Our target is a DUF6966 domain-containing protein from Gammaproteobacteria, and its partner is a minibinder of 90 residues.

Here is the target: MNHRREQLEELNVRLGELLLVLTQDPLCQWHKHFAKCQQRAAFLLSQGFTQSDLNELSGSVKHVYGGAGSFNDYAPVRANADGSFGIIAGMDHLSELSSKVYDSALAIRVISHAP

And here is the starting binder: GEKSMPLKNLPSIAPFPPLFQKIVLSMLYKVVEYYIKNGLSEEELREEAKYRLERARNYLEKAGASEEVVEEILKHATILAKEVVEKLLQ

Predicted structure:
């Protein structure tokens, strides 16, 4: 069984789920990045891929998950008219979706040392 | 409906650009979330708030804020953070 195609399909699905949720926040800076990643995943699924293609895609997805000012510092909050702030409707599960995208991206990567 | 934090009547951080306001609110949300999940002592909560304000500086710089704008926003963010901490400890 070819797990690599199934793993890429999983990543494509998780990116789609994340993108739908991120659309609820017009100030989210990462929607375009994940949209490009999903377009690449879909292209690879339709046209074929090598392990090098998967490693590059994995790196592109994971690139925004580190350090200060990264996607890890993003929260799906807005200011409300009453002077409070809270989670934007429909974004309660963002952290879970974000983790699933990261894990799916990690799963497609293989560091080969083949001679 | 959108879910609100338990905190109301917080000081405004206008007139800064919406993205920079969003960054400050995101950092303060992280403080509130961490406090609620972990049951921090007062000292731990104040340290978390300080940590998140330091992180907000880096985030603002990456978002394109000049050093002058970062310093001005952080003055307001510090006031807001103290209010958030006070309300959490009530």
């Amino acid at each position: 069984m070819n797990h690599r195609r199934e793993q890429l399909e999983e990543l494509n699905v998780r990116l789609g789920e994340l993108l739908l949720v991120l659309t609820q926040d017009p100030l989210c800076q990462w929607h375009k990045h994940f949209a490009k990643c999903q377009q690449r995943a879909a292209f690879l699924l339709s046209q074929g891929f090598t392990q090098s293609d998967l490693n590059e895609l994995s790196g592109s997805v994971k690139h925004v998950y580190g350090g200060a000012g990264s996607f890890n510092d993003y929260a799906p909050v807005r200011a409300n008219a009453d002077g409070s702030f809270g989670i934007i409707a429909g974004m309660d599960h963002l952290s879970e979706l974000s983790s699933k995208v990261y894990d799916s991206a990690l799963a497609i990567r293989v560091i080969s040392h083949a001679p | 409906g959108e879910k609100s934090m338990p905190l109301k009547n917080l000081p405004s951080i206008a007139p800064f650009p919406p993205l920079f306001q969003k960054i400050v609110l995101s950092m303060l949300y992280k403080v509130v979330e961490y406090y609620i999940k972990n049951g921090l002592s007062e000292e731990e909560l104040r340290e978390e708030a300080k940590y998140r304000l330091e992180r907000a500086r880096n985030y603002l710089e990456k978002a394109g804020a000049s050093e002058e704008v970062v310093e001005e926003i952080l003055k307001h963010a510090t006031i807001l953070a103290k209010e958030v901490v006070e309300k959490l400890l009530q």

The site lay mostly between target Gly67 and Ile88. That stretch offered small loop residues, the acidic Asp73, and strands carrying hydrophobic Val77, Phe85 and Ile87, with Asp25, Leu27 and Gln29 on a loop nearby. The binder met it mainly with its second and third helices. Every structure and change in binding that I'll describe was computed, and none was observed in an experiment.

## Variant 1: L25K+K62H

When L25K+K62H was introduced into the starting design, predicted binding declined sharply. Binder Leu25, on helix 2, had rested against target Ala79 and Phe85, while Lys62, on helix 3, had hydrogen-bonded to the backbone of target Ala68. The variant could not be placed reliably. A charge on that hydrophobic patch was probably costly, but we can't apportion the blame.

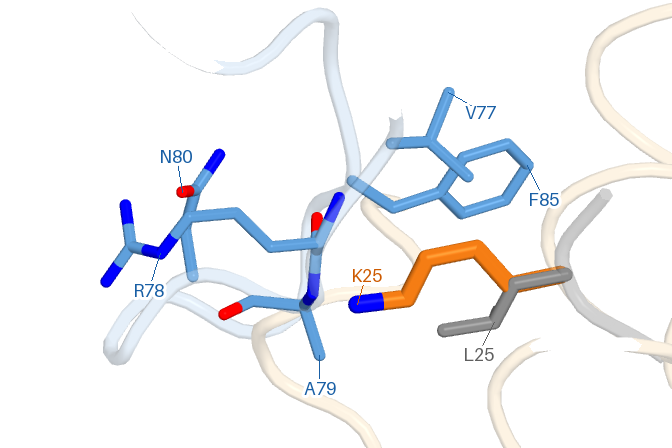
L25K is laid onto the earlier design's pose, with the old side chain gray, the new one orange, and target residues including Ala79 and Phe85 blue. In every panel, a dashed line is a polar contact in that particular model; only those that persist from model to model count as bonds in the text.

## Variant 2: K3R+Y29I

In the K3R+Y29I variant, modelled recognition of the target was much poorer. Lys3, in a binder loop, had formed a salt bridge with target Asp92, and Tyr29, on helix 2, had covered target Ala75, Val77 and Ile87. Arginine kept the charge and isoleucine gave up the ring, but no trustworthy structure emerged to show the consequences.

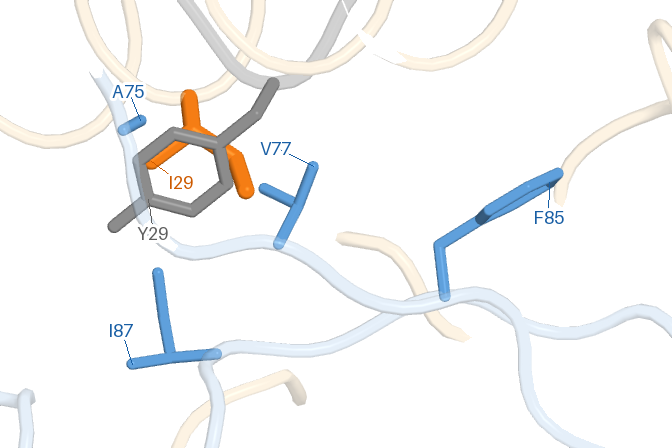
Y29I is shown with target Ala75, Val77, Phe85 and Ile87.

## Variant 3: Y29I

With only Y29I installed, the design was predicted to be an inferior binder, and its position on the target was again uncertain. A short, branched side chain presumably couldn't cover the same surface as tyrosine. The drop was smaller than with K3R+Y29I, suggesting that arginine had added to the damage in that pairing.

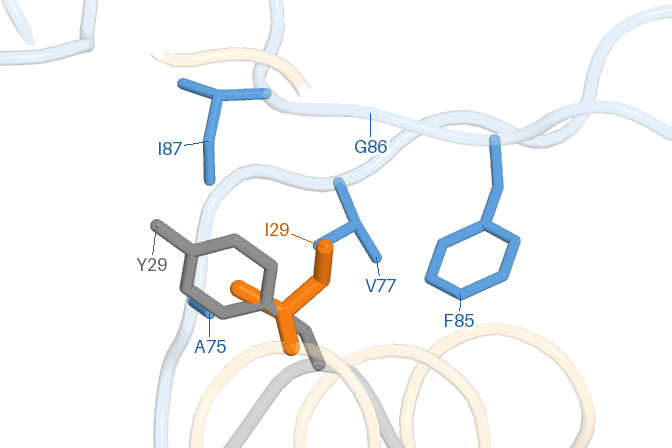
Y29I appears beside target Ala75, Val77 and Phe85 through Ile87.

## Variant 4: Y29L

For Y29L, expected binding was far weaker than the starting design's, and no convincing complex formed. Leucine, like isoleucine, is hydrophobic, so greasiness alone seemed insufficient for target Ala75, Val77 and Ile87. Tyrosine's flat shape may have mattered.

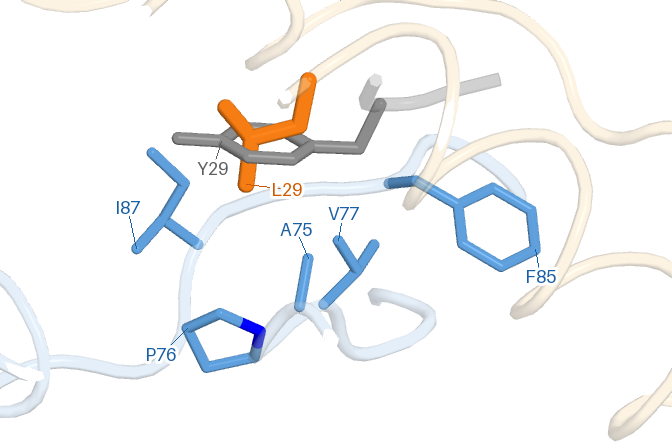
Y29L is drawn with target Ala75, Pro76, Val77, Phe85 and Ile87.

## Variant 5: S26R

When S26R went into the starting design, computed binding fell steeply. Binder Ser26 had sat against target Ala75, in the middle of helix 2's contact face. I suspect there was no room for arginine, though the variant gave no dependable structure to check.

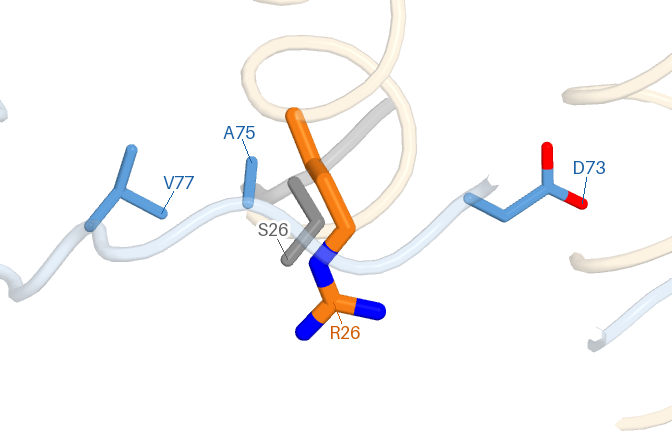
S26R is shown near target Asp73, Ala75 and Val77.

## Variant 6: K30E

In the K30E variant, predicted recognition was far poorer. Binder Lys30, on helix 2, had lain against target Asp73. The new arrangement was uncertain, but putting a negative charge beside that aspartate would plausibly cause repulsion. The starting design remained the best so far.

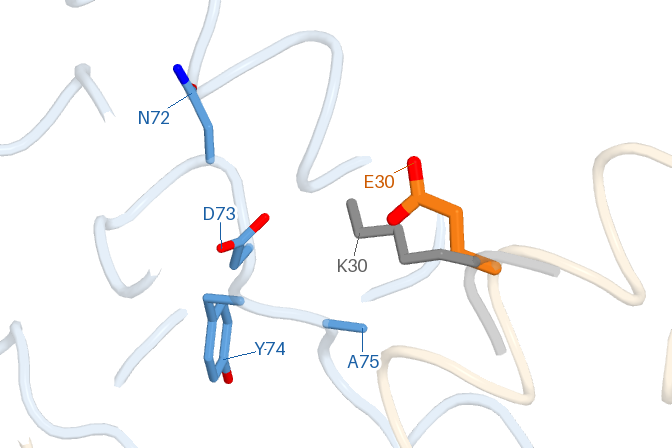
K30E is laid onto the earlier design's pose beside target Asn72 through Ala75.

## Variant 7: N58T

With N58T installed, the design was modelled as a superior binder. On helix 3, Asn58 had only grazed target Ala68, whereas threonine settled against it, perhaps because its methyl group suited the small nonpolar alanine. Binder Ser26 also gained a hydrogen bond to the backbone of target Ala75. N58T was carried forward.

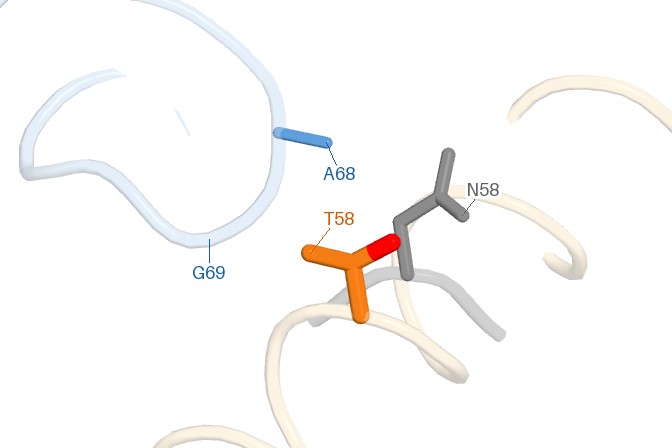
N58T appears with target Ala68 and Gly69.

## Variant 8: Y59N+E61R

For Y59N+E61R, expected binding was far stronger than that of the best design so far. In that design, Tyr59 on helix 3 had touched target Trp30, Gly69 and Asp73, hydrogen-bonding to the tryptophan. Asparagine let go of Trp30, stayed against Gly69 and Asp73, and hydrogen-bonded to the aspartate. Binder position 61 made no lasting contact before or after.

Elsewhere, binder Leu10 met target Ser84 and binder Leu25 met target Arg78, while binder Met27 left Asp73. A smaller residue at 59 may have let the surfaces settle together, though neither replacement was tested alone. Both were kept.

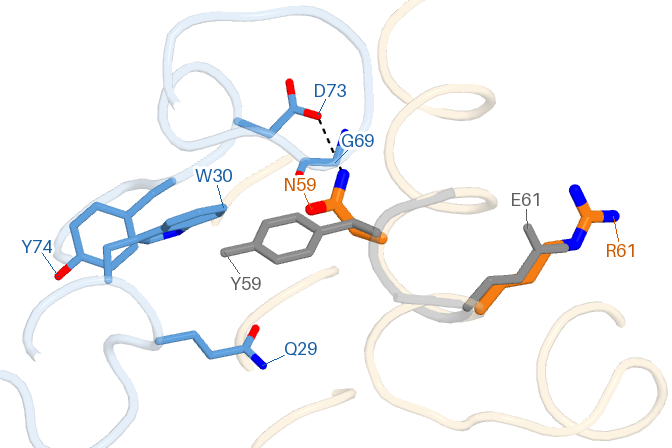
Y59N+E61R is shown with target Gln29, Trp30, Gly69, Asp73 and Tyr74.

## Variant 9: Y34A

When Y34A was introduced into the best design so far, predicted binding held steady. Neither residue at this helix 2 position consistently reached the target, which probably explains why the ring was dispensable. The replacement was not kept.

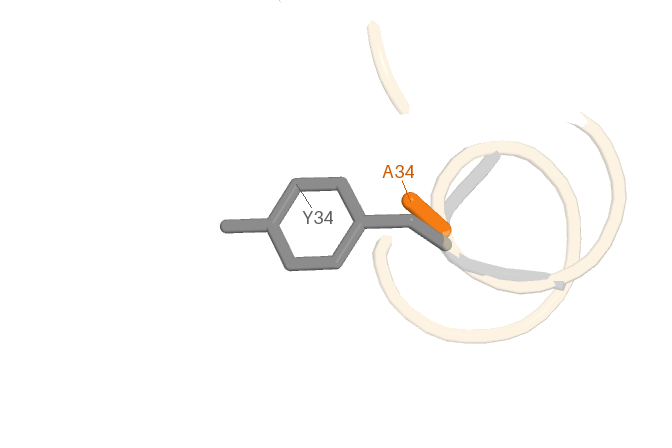
Y34A is shown with no target residue close enough to draw.

## Variant 10: E2F

In the E2F variant, modelled recognition was essentially unchanged. Glu2, in the binder's opening loop, had no stable partner, while phenylalanine lay against target Phe85 and Ile87. Binder Lys22 gained contact with target Tyr74, and binder Lys62 lost contact with target Gly69. The added hydrophobic packing brought no net benefit, and the variant was set aside.

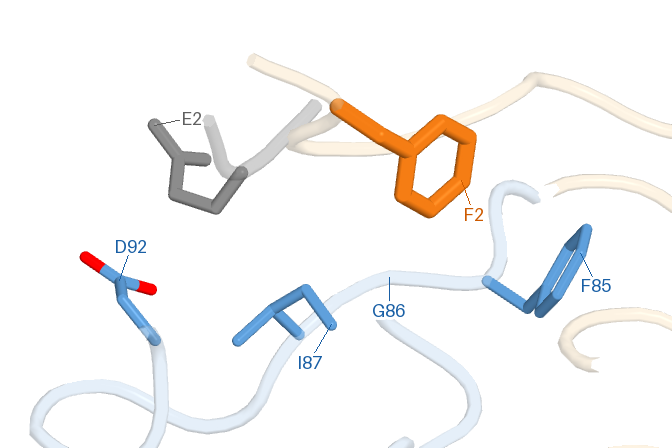
E2F appears beside target Phe85, Gly86, Ile87 and Asp92.

## Variant 11: S4N+Y29H

With S4N+Y29H installed, the design was predicted to be an equivalent binder. Ser4, on the binder's strand, had only brushed the target, and asparagine made a hydrogen bond to target Asn80. Binder His29 kept tyrosine's contacts with target Ala75, Val77 and Ile87. That fitted a preference for a flat ring, although the replacements could have offset each other. Neither was retained.

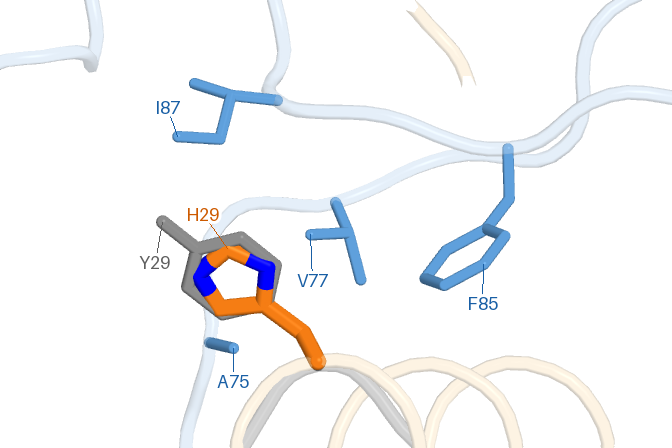
Y29H is drawn with target Ala75, Val77, Phe85 and Ile87.

## Variant 12: E2F+N59G

For E2F+N59G, computed binding was stronger than that of the best design so far. Binder Phe2 leaned on target Phe85, and binder Lys22 again reached target Tyr74. Gly59 gave up asparagine's hydrogen bond to target Asp73 and scarcely met target Gly69.

Because E2F alone had been neutral, the gain seemed to need glycine, by itself or together with Phe2. The lost contacts don't explain an improvement, though less bulk might have eased helix 3's approach. Both replacements were carried forward.

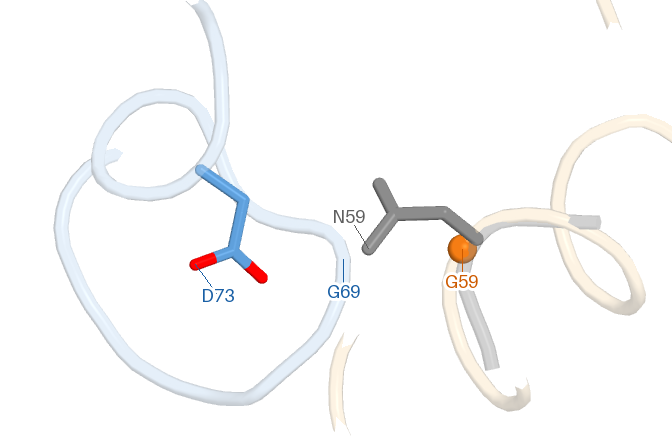
N59G is shown with target Gly69 and Asp73.

## Variant 13: Y29F

When Y29F entered this new background, predicted binding stayed about level. Phenylalanine covered target Ala75, Val77 and Ile87 just as tyrosine had, suggesting that the ring mattered and the hydroxyl added little. Tyrosine stayed.

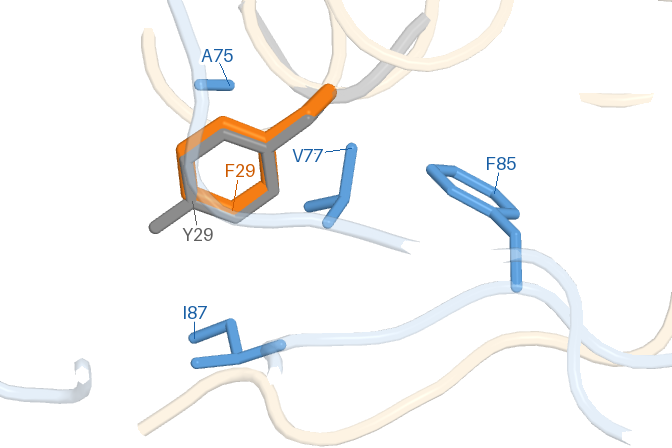
Y29F appears with target Ala75, Val77, Phe85 and Ile87.

## Variant 14: F2I+K3R

In the F2I+K3R variant, computed recognition was much the same. Binder position 2 lost its packing on target Phe85 and took over the backbone hydrogen bond that Lys3 had made with target Ile87. Binder Arg3 formed a backbone hydrogen bond to target Asn80 and a salt bridge with Asp92. Binder Ser4 also hydrogen-bonded to target Ser84, and binder Tyr29 reached Phe85. The loop apparently traded one workable arrangement for another, and neither replacement was kept.

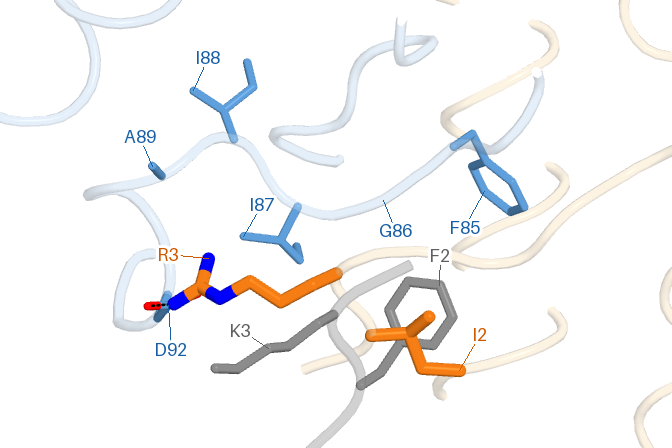
F2I+K3R is shown with target Phe85 through Ala89 and Asp92.

## Variant 15: L28V

With L28V installed, the binder was modelled as comparable to the best design so far. On helix 2, valine still touched target Phe85 as leucine had, and binder Tyr29 gained contact with that ring, possibly compensating for the shorter side chain. Leucine stayed.

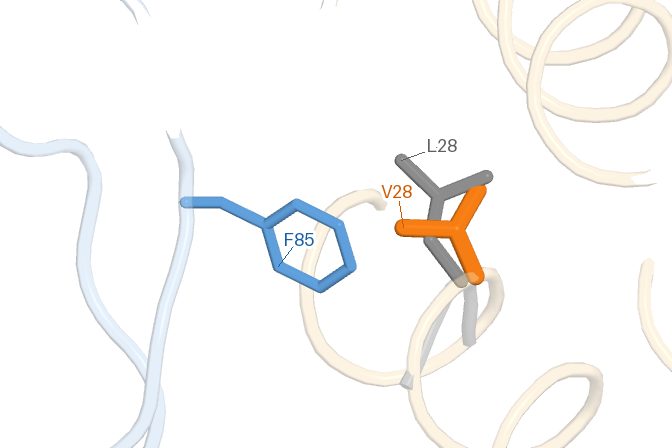
L28V is drawn beside target Phe85.

## Variant 16: S12L+Y29F

For S12L+Y29F, expected binding was on par with the best design so far. Position 12, on binder helix 1, had no persistent target contact with either side chain, and binder Phe29 again preserved the packing on target Ala75, Val77 and Ile87. Neither replacement was adopted.

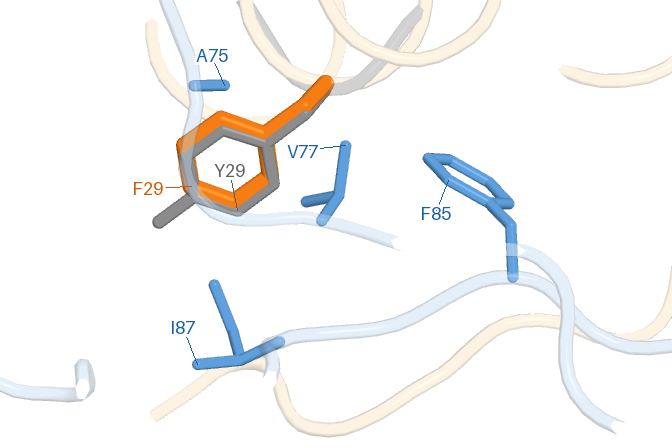
Y29F is shown among target Ala75, Val77, Phe85 and Ile87.

## What the predictions favored

The best design overall was variant 12, which differed from the start by E2F+N58T+Y59G+E61R. Its predicted binding was far stronger than the start's, and its interface was modelled with confidence.

Here is its sequence: GFKSMPLKNLPSIAPFPPLFQKIVLSMLYKVVEYYIKNGLSEEELREEAKYRLERARTGLRKAGASEEVVEEILKHATILAKEVVEKLLQ

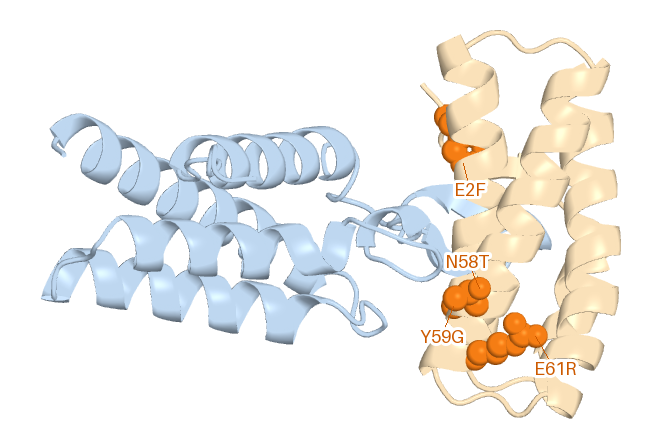
The whole final complex shows the target in pale blue, the binder in pale orange, and side chains that differ from the start as orange spheres.

So what did this target want? In the predictions, helix 2 carried the center of the interface. They favored hydrophobic Leu25 against target Ala79 and Phe85, small Ser26 against target Ala75, and an aromatic ring at binder position 29 over target Ala75, Val77 and Ile87. Positive binder residues met the target's acids: Lys30, Arg52 and Arg55 at Asp73, and Lys22 at Asp25, although of these only Lys30 was varied.

On helix 3, the predictions favored threonine at 58, against target Ala68, and apparently a small residue at 59, though that position always changed alongside another. Binder Lys3, Met5 and Leu7 paired backbone to backbone with target Ile87, Phe85 and Gly83, and the side chains at binder positions 2 to 4 tolerated some variety in the later designs.

The predictions argued against bulk at binder position 26, a branched aliphatic residue at 29, a negative charge at 30 and, less certainly, a charge at 25. Extra contacts did not always help. What they favored was a close fit, with small residues facing the target's loop, hydrophobic and aromatic ones on its strands, and positive charge around its Asp73.